# Side-chain changes in a nanobody modelled against L-rhamnose mutarotase

The surface covered by this nanobody spans a stretch of strand, neighbouring helices and a loop on L-rhamnose mutarotase from Actinomycetes. It mixes aromatic and acidic side chains with exposed backbone. All structures and binding outcomes here are computed rather than measured, and reflect how a prediction rates each variant's interface.

Target sequence: MSSAGPGEPFEFHTFLAPGRGPAYDDFHRAIPADLDAVMRAAGVIAWRIYRNDLILTHQVVALDRQHMDEVLDKDPVNQRWQQEVAPYLVDTPATDIGDDPGDLVWDFSWPTR

Starting nanobody: QVQLVESGGGLVQAGGSLRLSCAASGLTISTYAMGWFRQAPGKEREFVAAIPLSWLTYYADSVKGRFTISRDNSKNTQYLQMNSLKPEDTAVYYCAAAENGSGVRSGDYDYWGQGTQVTVSS

Predicted structure:
Amino acid sequence: MSSAGPGEPFEFHTFLAPGRGPAYDDFHRAIPADLDAVMRAAGVIAWRIYRNDLILTHQVVALDRQHMDEVLDKDPVNQRWQQEVAPYLVDTPATDIGDDPGDLVWDFSWPTR
Amino acid sequence: QVQLVESGGGLVQAGGSLRLSCAASGLTISTYAMGWFRQAPGKEREFVAAIPLSWLTYYADSVKGRFTISRDNSKNTQYLQMNSLKPEDTAVYYCAAAENGSGVRSGDYDYWGQGTQVTVSS
Repeated sequence: MSSAGPGEPFEFHTFLAPGRGPAYDDFHRAIPADLDAVMRAAGVIAWRIYRNDLILTHQVVALDRQHMDEVLDKDPVNQRWQQEVAPYLVDTPATDIGDDPGDLVWDFSWPTR
Repeated sequence: QVQLVESGGGLVQAGGSLRLSCAASGLTISTYAMGWFRQAPGKEREFVAAIPLSWLTYYADSVKGRFTISRDNSKNTQYLQMNSLKPEDTAVYYCAAAENGSGVRSGDYDYWGQGTQVTVSS
């Protein structure tokens, strides 16, 4: 962290295939222990996912966003998790993203949880 | 002073390939959602591809399976590999960077390059 204190929060979106909302929520009910360990090793302080219908809002705090991106991109546990999530997602984004992120469906944070 | 500089455009025959580059200065691309847009004469600027994180990519339906967005954080450069090019792909291509959001709407982006021309002849 060369220019700031604790990591700056950032936000991005992912998009669900039609009808996949409830199944996505189910899949995210618990964080596997291996994924939890990888996220901590990557410097993730908090990662919350909110769902409003088919739009997922990710709100992330990391010690160093560049470092987190590089570690997670190459980590086999994260790669497997992304492969498991992929069937719920589409890679053609929605264009109408509103201001309400909806309900919390996934929550990783330090020091608890 | 943020600067995004596109390169790699040019004239190519239908079915051919081009690789566009966008070199960034004044920002670190790994802390941005990076994207590509294009604008053909007389048309509105349209979304092509975005890479909010190194493992997360989005594409317009018209380019899926033909175009690949990527980035090299060590060179602070993003790329658009364009294969199986069609005359309909003819446009000025713009690199863009967004601090937040999905990176898929032009209004999400904070910084833009000046564009590079791609012309696909039949």

Residues are numbered sequentially along each chain, not by an antibody scheme. Each mutant is compared with the parent sequence, the best design up to that point.

## 1. E99Y

Introduce E99Y in CDR3 and the prediction is improved binding. The glutamate only grazes target R65. Tyrosine lies against target F10, hydrogen-bonds to the backbone of target E8, and uses its own backbone to bond with R65. An aromatic ring with a polar tip plausibly suits this mixed patch better than an acid. The change is carried forward.

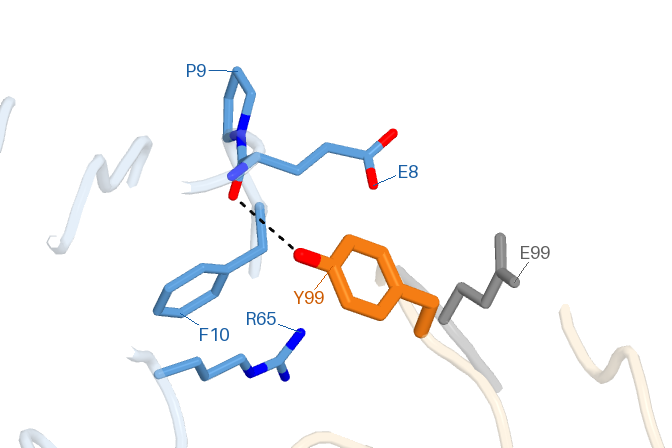
E99Y beside target E8, P9, F10 and R65, with the old side chain gray, the new one orange and target residues blue. Throughout, dashed lines are the polar contacts of just the one model drawn; only those that persist from model to model count as bonds in the text.

## 2. I29V and Y59F

I29V in CDR1 with Y59F in CDR2 is likely an improvement. Neither residue at 29 has a lasting target contact, and F59 only skims target D91 to P93, losing the backbone bond that Y59 makes with D91. Elsewhere, binder D61 and N73 gain hydrogen bonds to target T92 and E70, respectively. The altered residues' own contacts do not explain the gain, and neither change can be credited alone. Both enter the parent sequence.

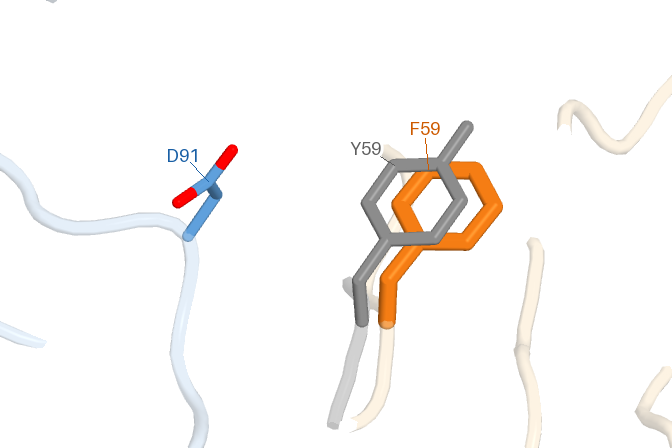
Y59F beside target D91.

## 3. P52I

Following P52I in CDR2, the complex shows essentially unchanged predicted binding. Isoleucine rests on target F12, which proline merely brushes, but binder S102 loses its hydrogen bond to the backbone of target H13. These effects may cancel, and P52 stays.

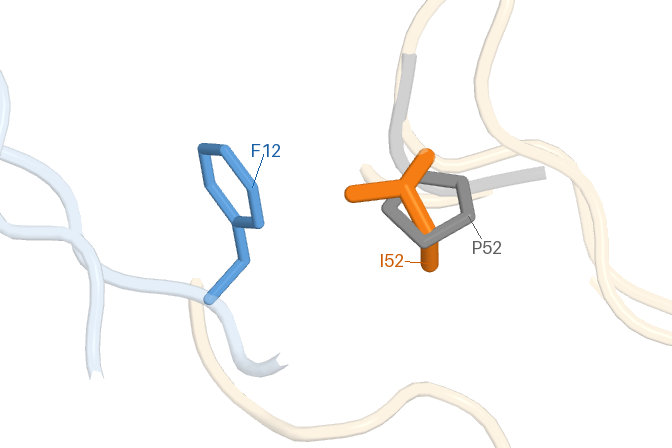
P52I beside target F12.

## 4. V104F and D110E

V104F with D110E, both in CDR3, likely leaves complex formation unaffected. Phenylalanine extends valine's contact with target P93 to F15 and T92, while position 110 stays clear of the target. The added hydrophobic surface brings no evident benefit, and neither change is kept.

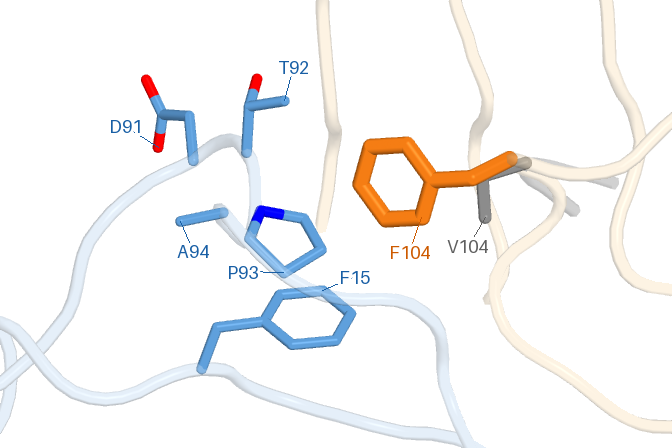
V104F beside target F15 and D91 to A94.

## 5. Y58I

Y58I in CDR2 likely makes a poorer binder than the parent sequence. Tyrosine lies across target F15, D91 and P93 and hydrogen-bonds to the H13 backbone; isoleucine retains only F15. Binder D61 and S102 also lose hydrogen bonds. A short, branched side chain seems unable to bridge strand and loop as the ring does, so Y58 stays.

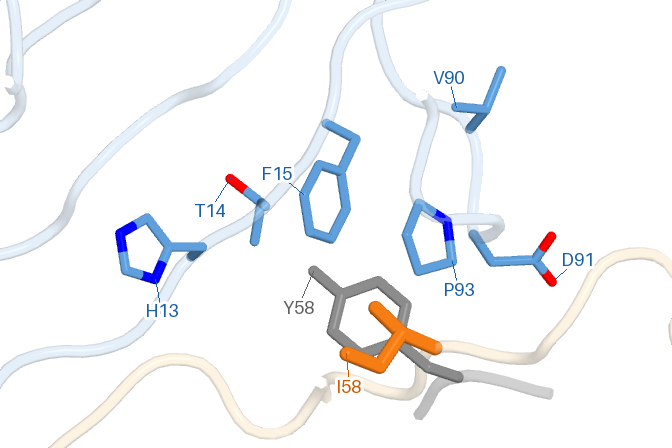
Y58I with target H13 to F15, V90, D91 and P93.

## 6. L53Y and G101A

Introduce L53Y in CDR2 with G101A in CDR3 and predicted binding declines sharply. Leucine touches target F12, whereas tyrosine also reaches F10, W47, M68 and D69. However, binder S54 loses its hold on target D69 and D73, and A101 lacks glycine's backbone bond to target E11. Either loss could contribute, and the pair is dropped.

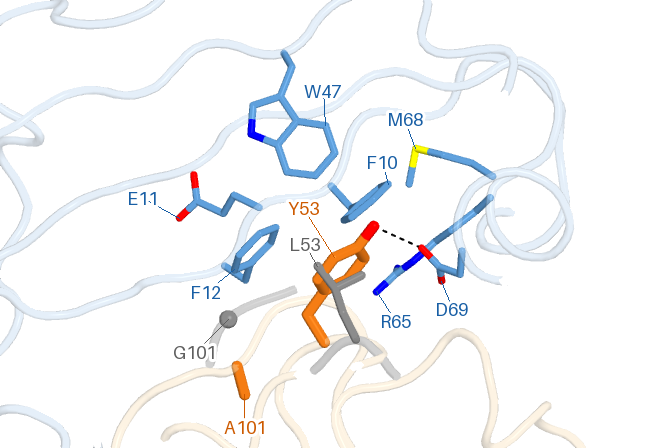
L53Y and G101A with target F10 to F12, W47, R65, M68 and D69.

## 7. S54K

S54K in CDR2 is likely a setback. Serine hydrogen-bonds to target D69 through both backbone and side chain. Lysine keeps the backbone bond and forms a salt bridge with target D73, but gives up the hydroxyl. A compact bond to D69 appears more valuable than an ion pair made by a long, flexible side chain. S54 is retained.

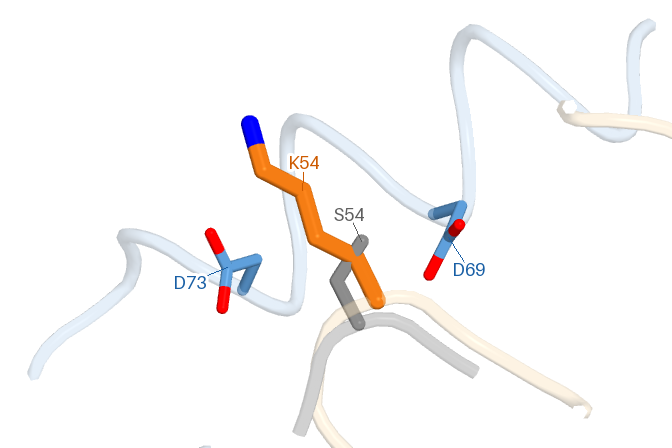
S54K beside target D69 and D73.

## 8. S30P and S54L

Following S30P in CDR1 and S54L in CDR2, the complex shows severely impaired predicted binding, and the nanobody docks differently. Position 30 leaves target Q66, and position 54 moves from target D69 and D73 to Q79, Q82 and Q83. Leucine cannot replace serine's side-chain hydrogen bond, which may dislodge the loop, although proline could share the blame. Both changes are discarded.

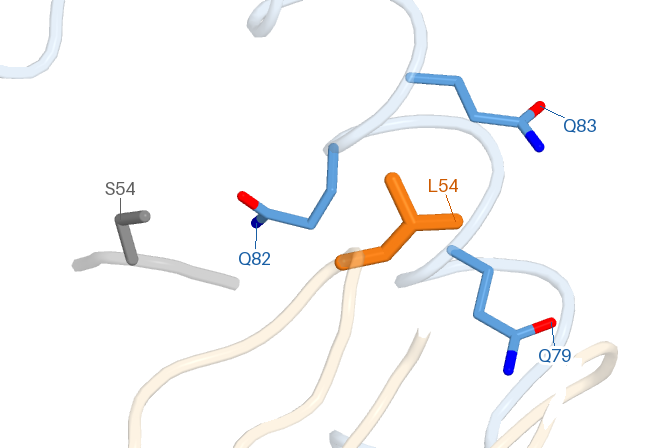
S54L with target Q79, Q82 and Q83, the old binder superposed on the new pose.

## 9. S30N and S102Y

S30N in CDR1 with S102Y in CDR3 likely has little effect on complex formation. Asparagine adds a hydrogen bond to the backbone of target Q66 and a contact with D69. Tyrosine meets target F12 and keeps the bond to the H13 backbone, but not to its side chain. Binder N73 and R105 lose bonds to target E70 and I97, respectively. Gains and losses seem to balance, and the parent sequence stands.

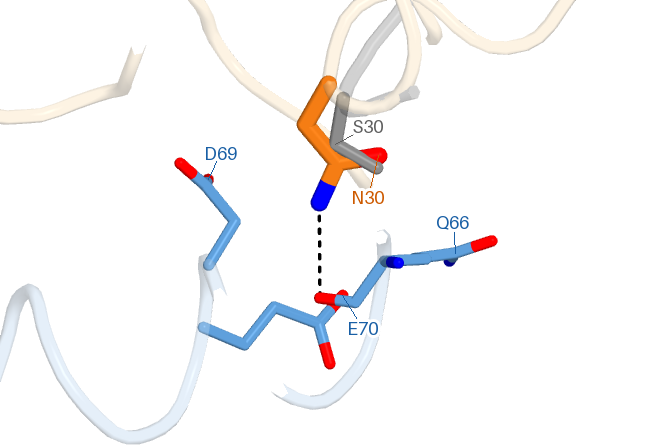
S30N beside target Q66, D69 and E70.

## 10. T31Q and G101W

T31Q in CDR1 with G101W in CDR3 likely makes a far better binder than the parent sequence. Glutamine repeats threonine's contacts with target R65 and Q66. Tryptophan preserves glycine's backbone bond to target E11, adds one to H13, and spreads over F12, H13, F15 and P93. Binder Y58 and S102 lose their bonds to the H13 backbone, while binder F59 gains one to target T92.

The indole covering a largely nonpolar patch is the most plausible explanation, though neither change is tested alone. Both are carried forward.

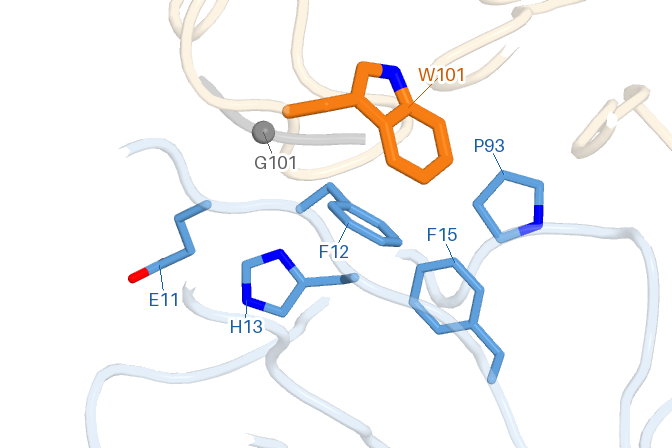
G101W with target E11 to H13, F15 and P93.

## 11. L53Y

Introduce L53Y by itself and the result is a steep fall in predicted binding. The ring again reaches beyond target F12, to F10, M68 and D69. This change is therefore damaging without G101A, at least in this parent sequence. The added contacts do not explain the loss, though tyrosine may crowd the space between strand and helix. L53 stays.

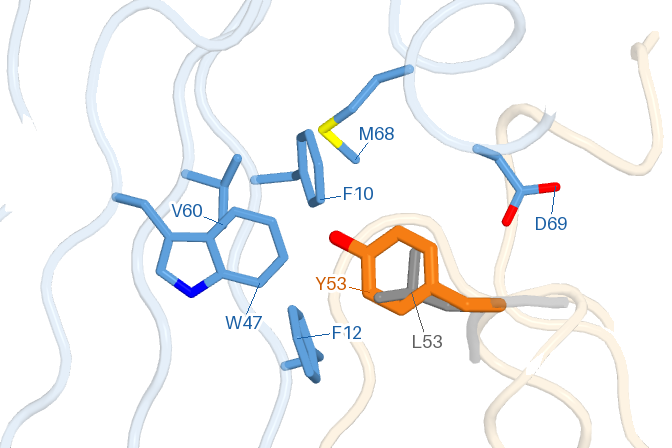
L53Y with target F10, F12, W47, V60, M68 and D69.

## 12. Y58W and V104M

Y58W with V104M is likely a major setback. Tryptophan keeps tyrosine's contacts with target T14, F15, D91 and P93 and adds T92. Methionine, like valine, touches target P93 and T95. Binder Q31 and Y99 lose contact with target Q66 and E8, respectively, but hydrogen bonds form nearby. The contacts offer no clear cause, and the pair is rejected.

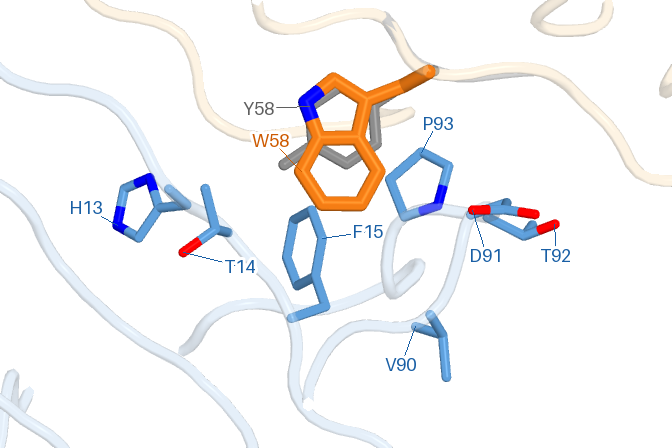
Y58W with target H13 to F15 and V90 to P93.

## 13. S30D and Y58M

Following S30D and Y58M, the modelled complex shows greatly impaired binding. Aspartate still touches target Q66 but brings a negative charge close to target E70. Methionine keeps target T14 and D91 while releasing F15 and P93, and binder F59 loses its bond to target T92. Charge repulsion and removal of the ring are both credible causes. Neither change is kept.

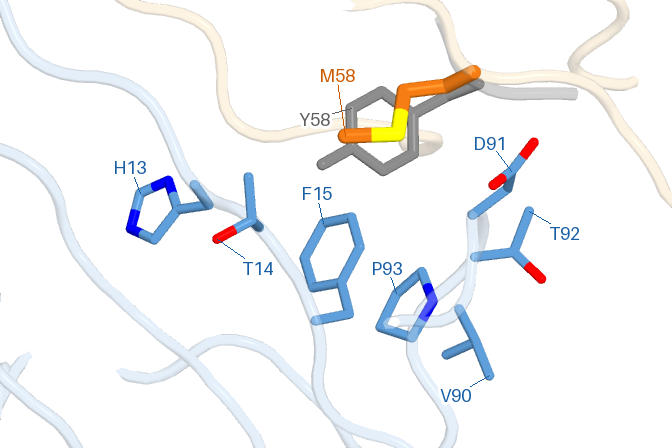
Y58M with target H13 to F15 and V90 to P93.

## 14. S102D and V104R

S102D with V104R likely disfavors complex formation. Aspartate sits closer to target H13 and I97 than serine does, and arginine trades target T95 for T92, but neither forms a salt bridge. Binder F47 and Y58 both lose contact with target P93. The new charges may disturb the packing around this proline, and the parent sequence is retained.

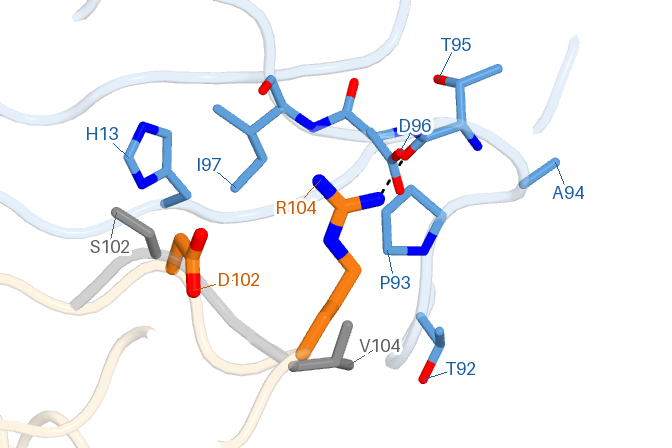
S102D and V104R with target H13 and T92 to I97.

## 15. S30P and Y58F

S30P with Y58F gives a binder likely on par with the parent sequence. Proline maintains contact with target Q66, and phenylalanine matches tyrosine at target T14, F15, D91 and P93. The ring at 58 thus seems to matter more than its hydroxyl. Tolerance of P30 here also points toward S54L as the problem in mutant 8, although the parent sequences differ. Neither change is adopted.

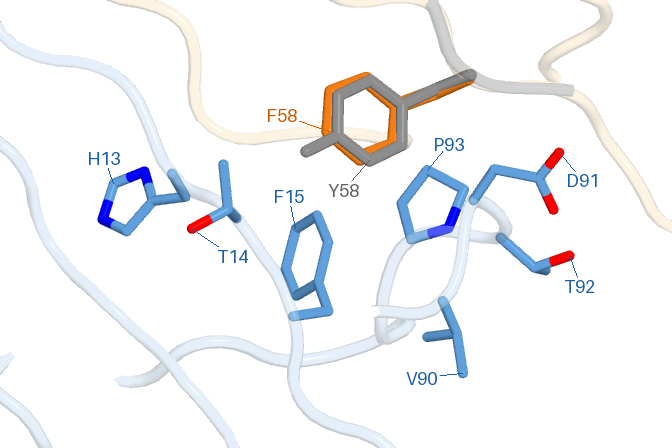
Y58F with target H13 to F15 and V90 to P93.

## 16. W55Q and Y58W

Introduce W55Q with Y58W, both in CDR2, and the prediction is a large decline in binding, with a different docking pose. W55 covers target D69, L72, D73 and Q82, whereas glutamine only brushes target D99. Position 58 shifts to target P9, F10 and E11. Losing the broad indole at 55 may release the helical surface, but Y58W also appears in the poorly performing mutant 12. The pair is dropped.

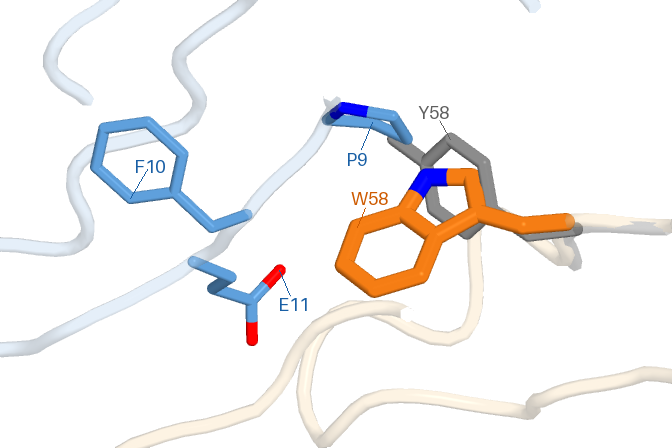
Y58W with target P9 to E11, the old binder superposed on the new pose.

## 17. V104T

V104T in CDR3 is likely neutral. Threonine, similar in shape to valine but more polar, stays against target P93 and loses T95, a contact that appears dispensable. V104 remains.

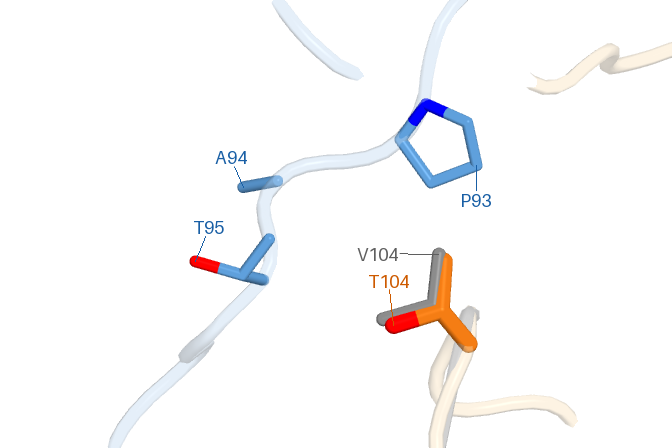
V104T beside target P93, A94 and T95.

## The best design and what the target favors

The best design is mutant 10, which carries I29V, T31Q, Y59F, E99Y and G101W. It is predicted to bind far better than the starting nanobody, with a confidently modelled interface.

Final nanobody: QVQLVESGGGLVQAGGSLRLSCAASGLTVSQYAMGWFRQAPGKEREFVAAIPLSWLTYFADSVKGRFTISRDNSKNTQYLQMNSLKPEDTAVYYCAAAYNWSGVRSGDYDYWGQGTQVTVSS

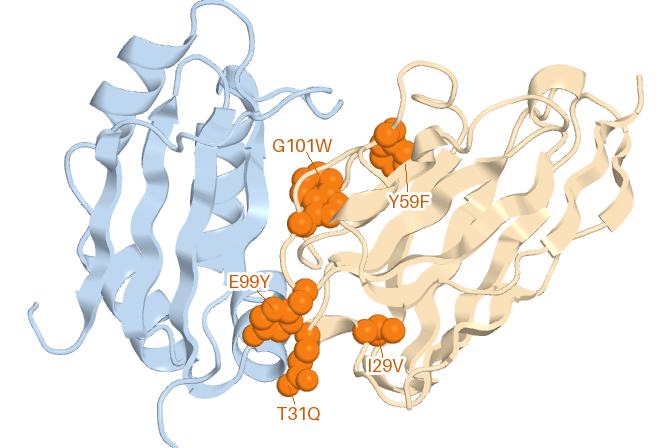
The final complex, with the target pale blue, the binder pale orange and side chains that differ from the start as orange spheres.

The predictions favor aromatic side chains in CDR3 along the target's strand: tyrosine at binder position 99 against target F10, and tryptophan at 101, so far tested only with Q31, across target F12, H13, F15 and P93. Backbone bonds to target E11 and H13 accompany this packing. At binder position 58, a tyrosine or phenylalanine ring is favored to link target F15 with D91 and P93.

On the helical side, the favored arrangement is leucine at binder position 53, serine at 54 bonding to target D69, and tryptophan at 55 against target L72 and D73. Framework residues R71 and K64 supply salt bridges to target D69 and D91, respectively, though neither is varied here. Binder positions 30, 52 and 104 tolerate some substitution without predicted gain.

The predictions argue against tyrosine at 53, lysine at 54 and isoleucine at 58. Evidence from paired changes also cautions against leucine at 54, glutamine at 55, methionine or tryptophan at 58, an acid at 30 near target E70, and charges at 102 and 104. Touching more target residues does not by itself improve predicted binding.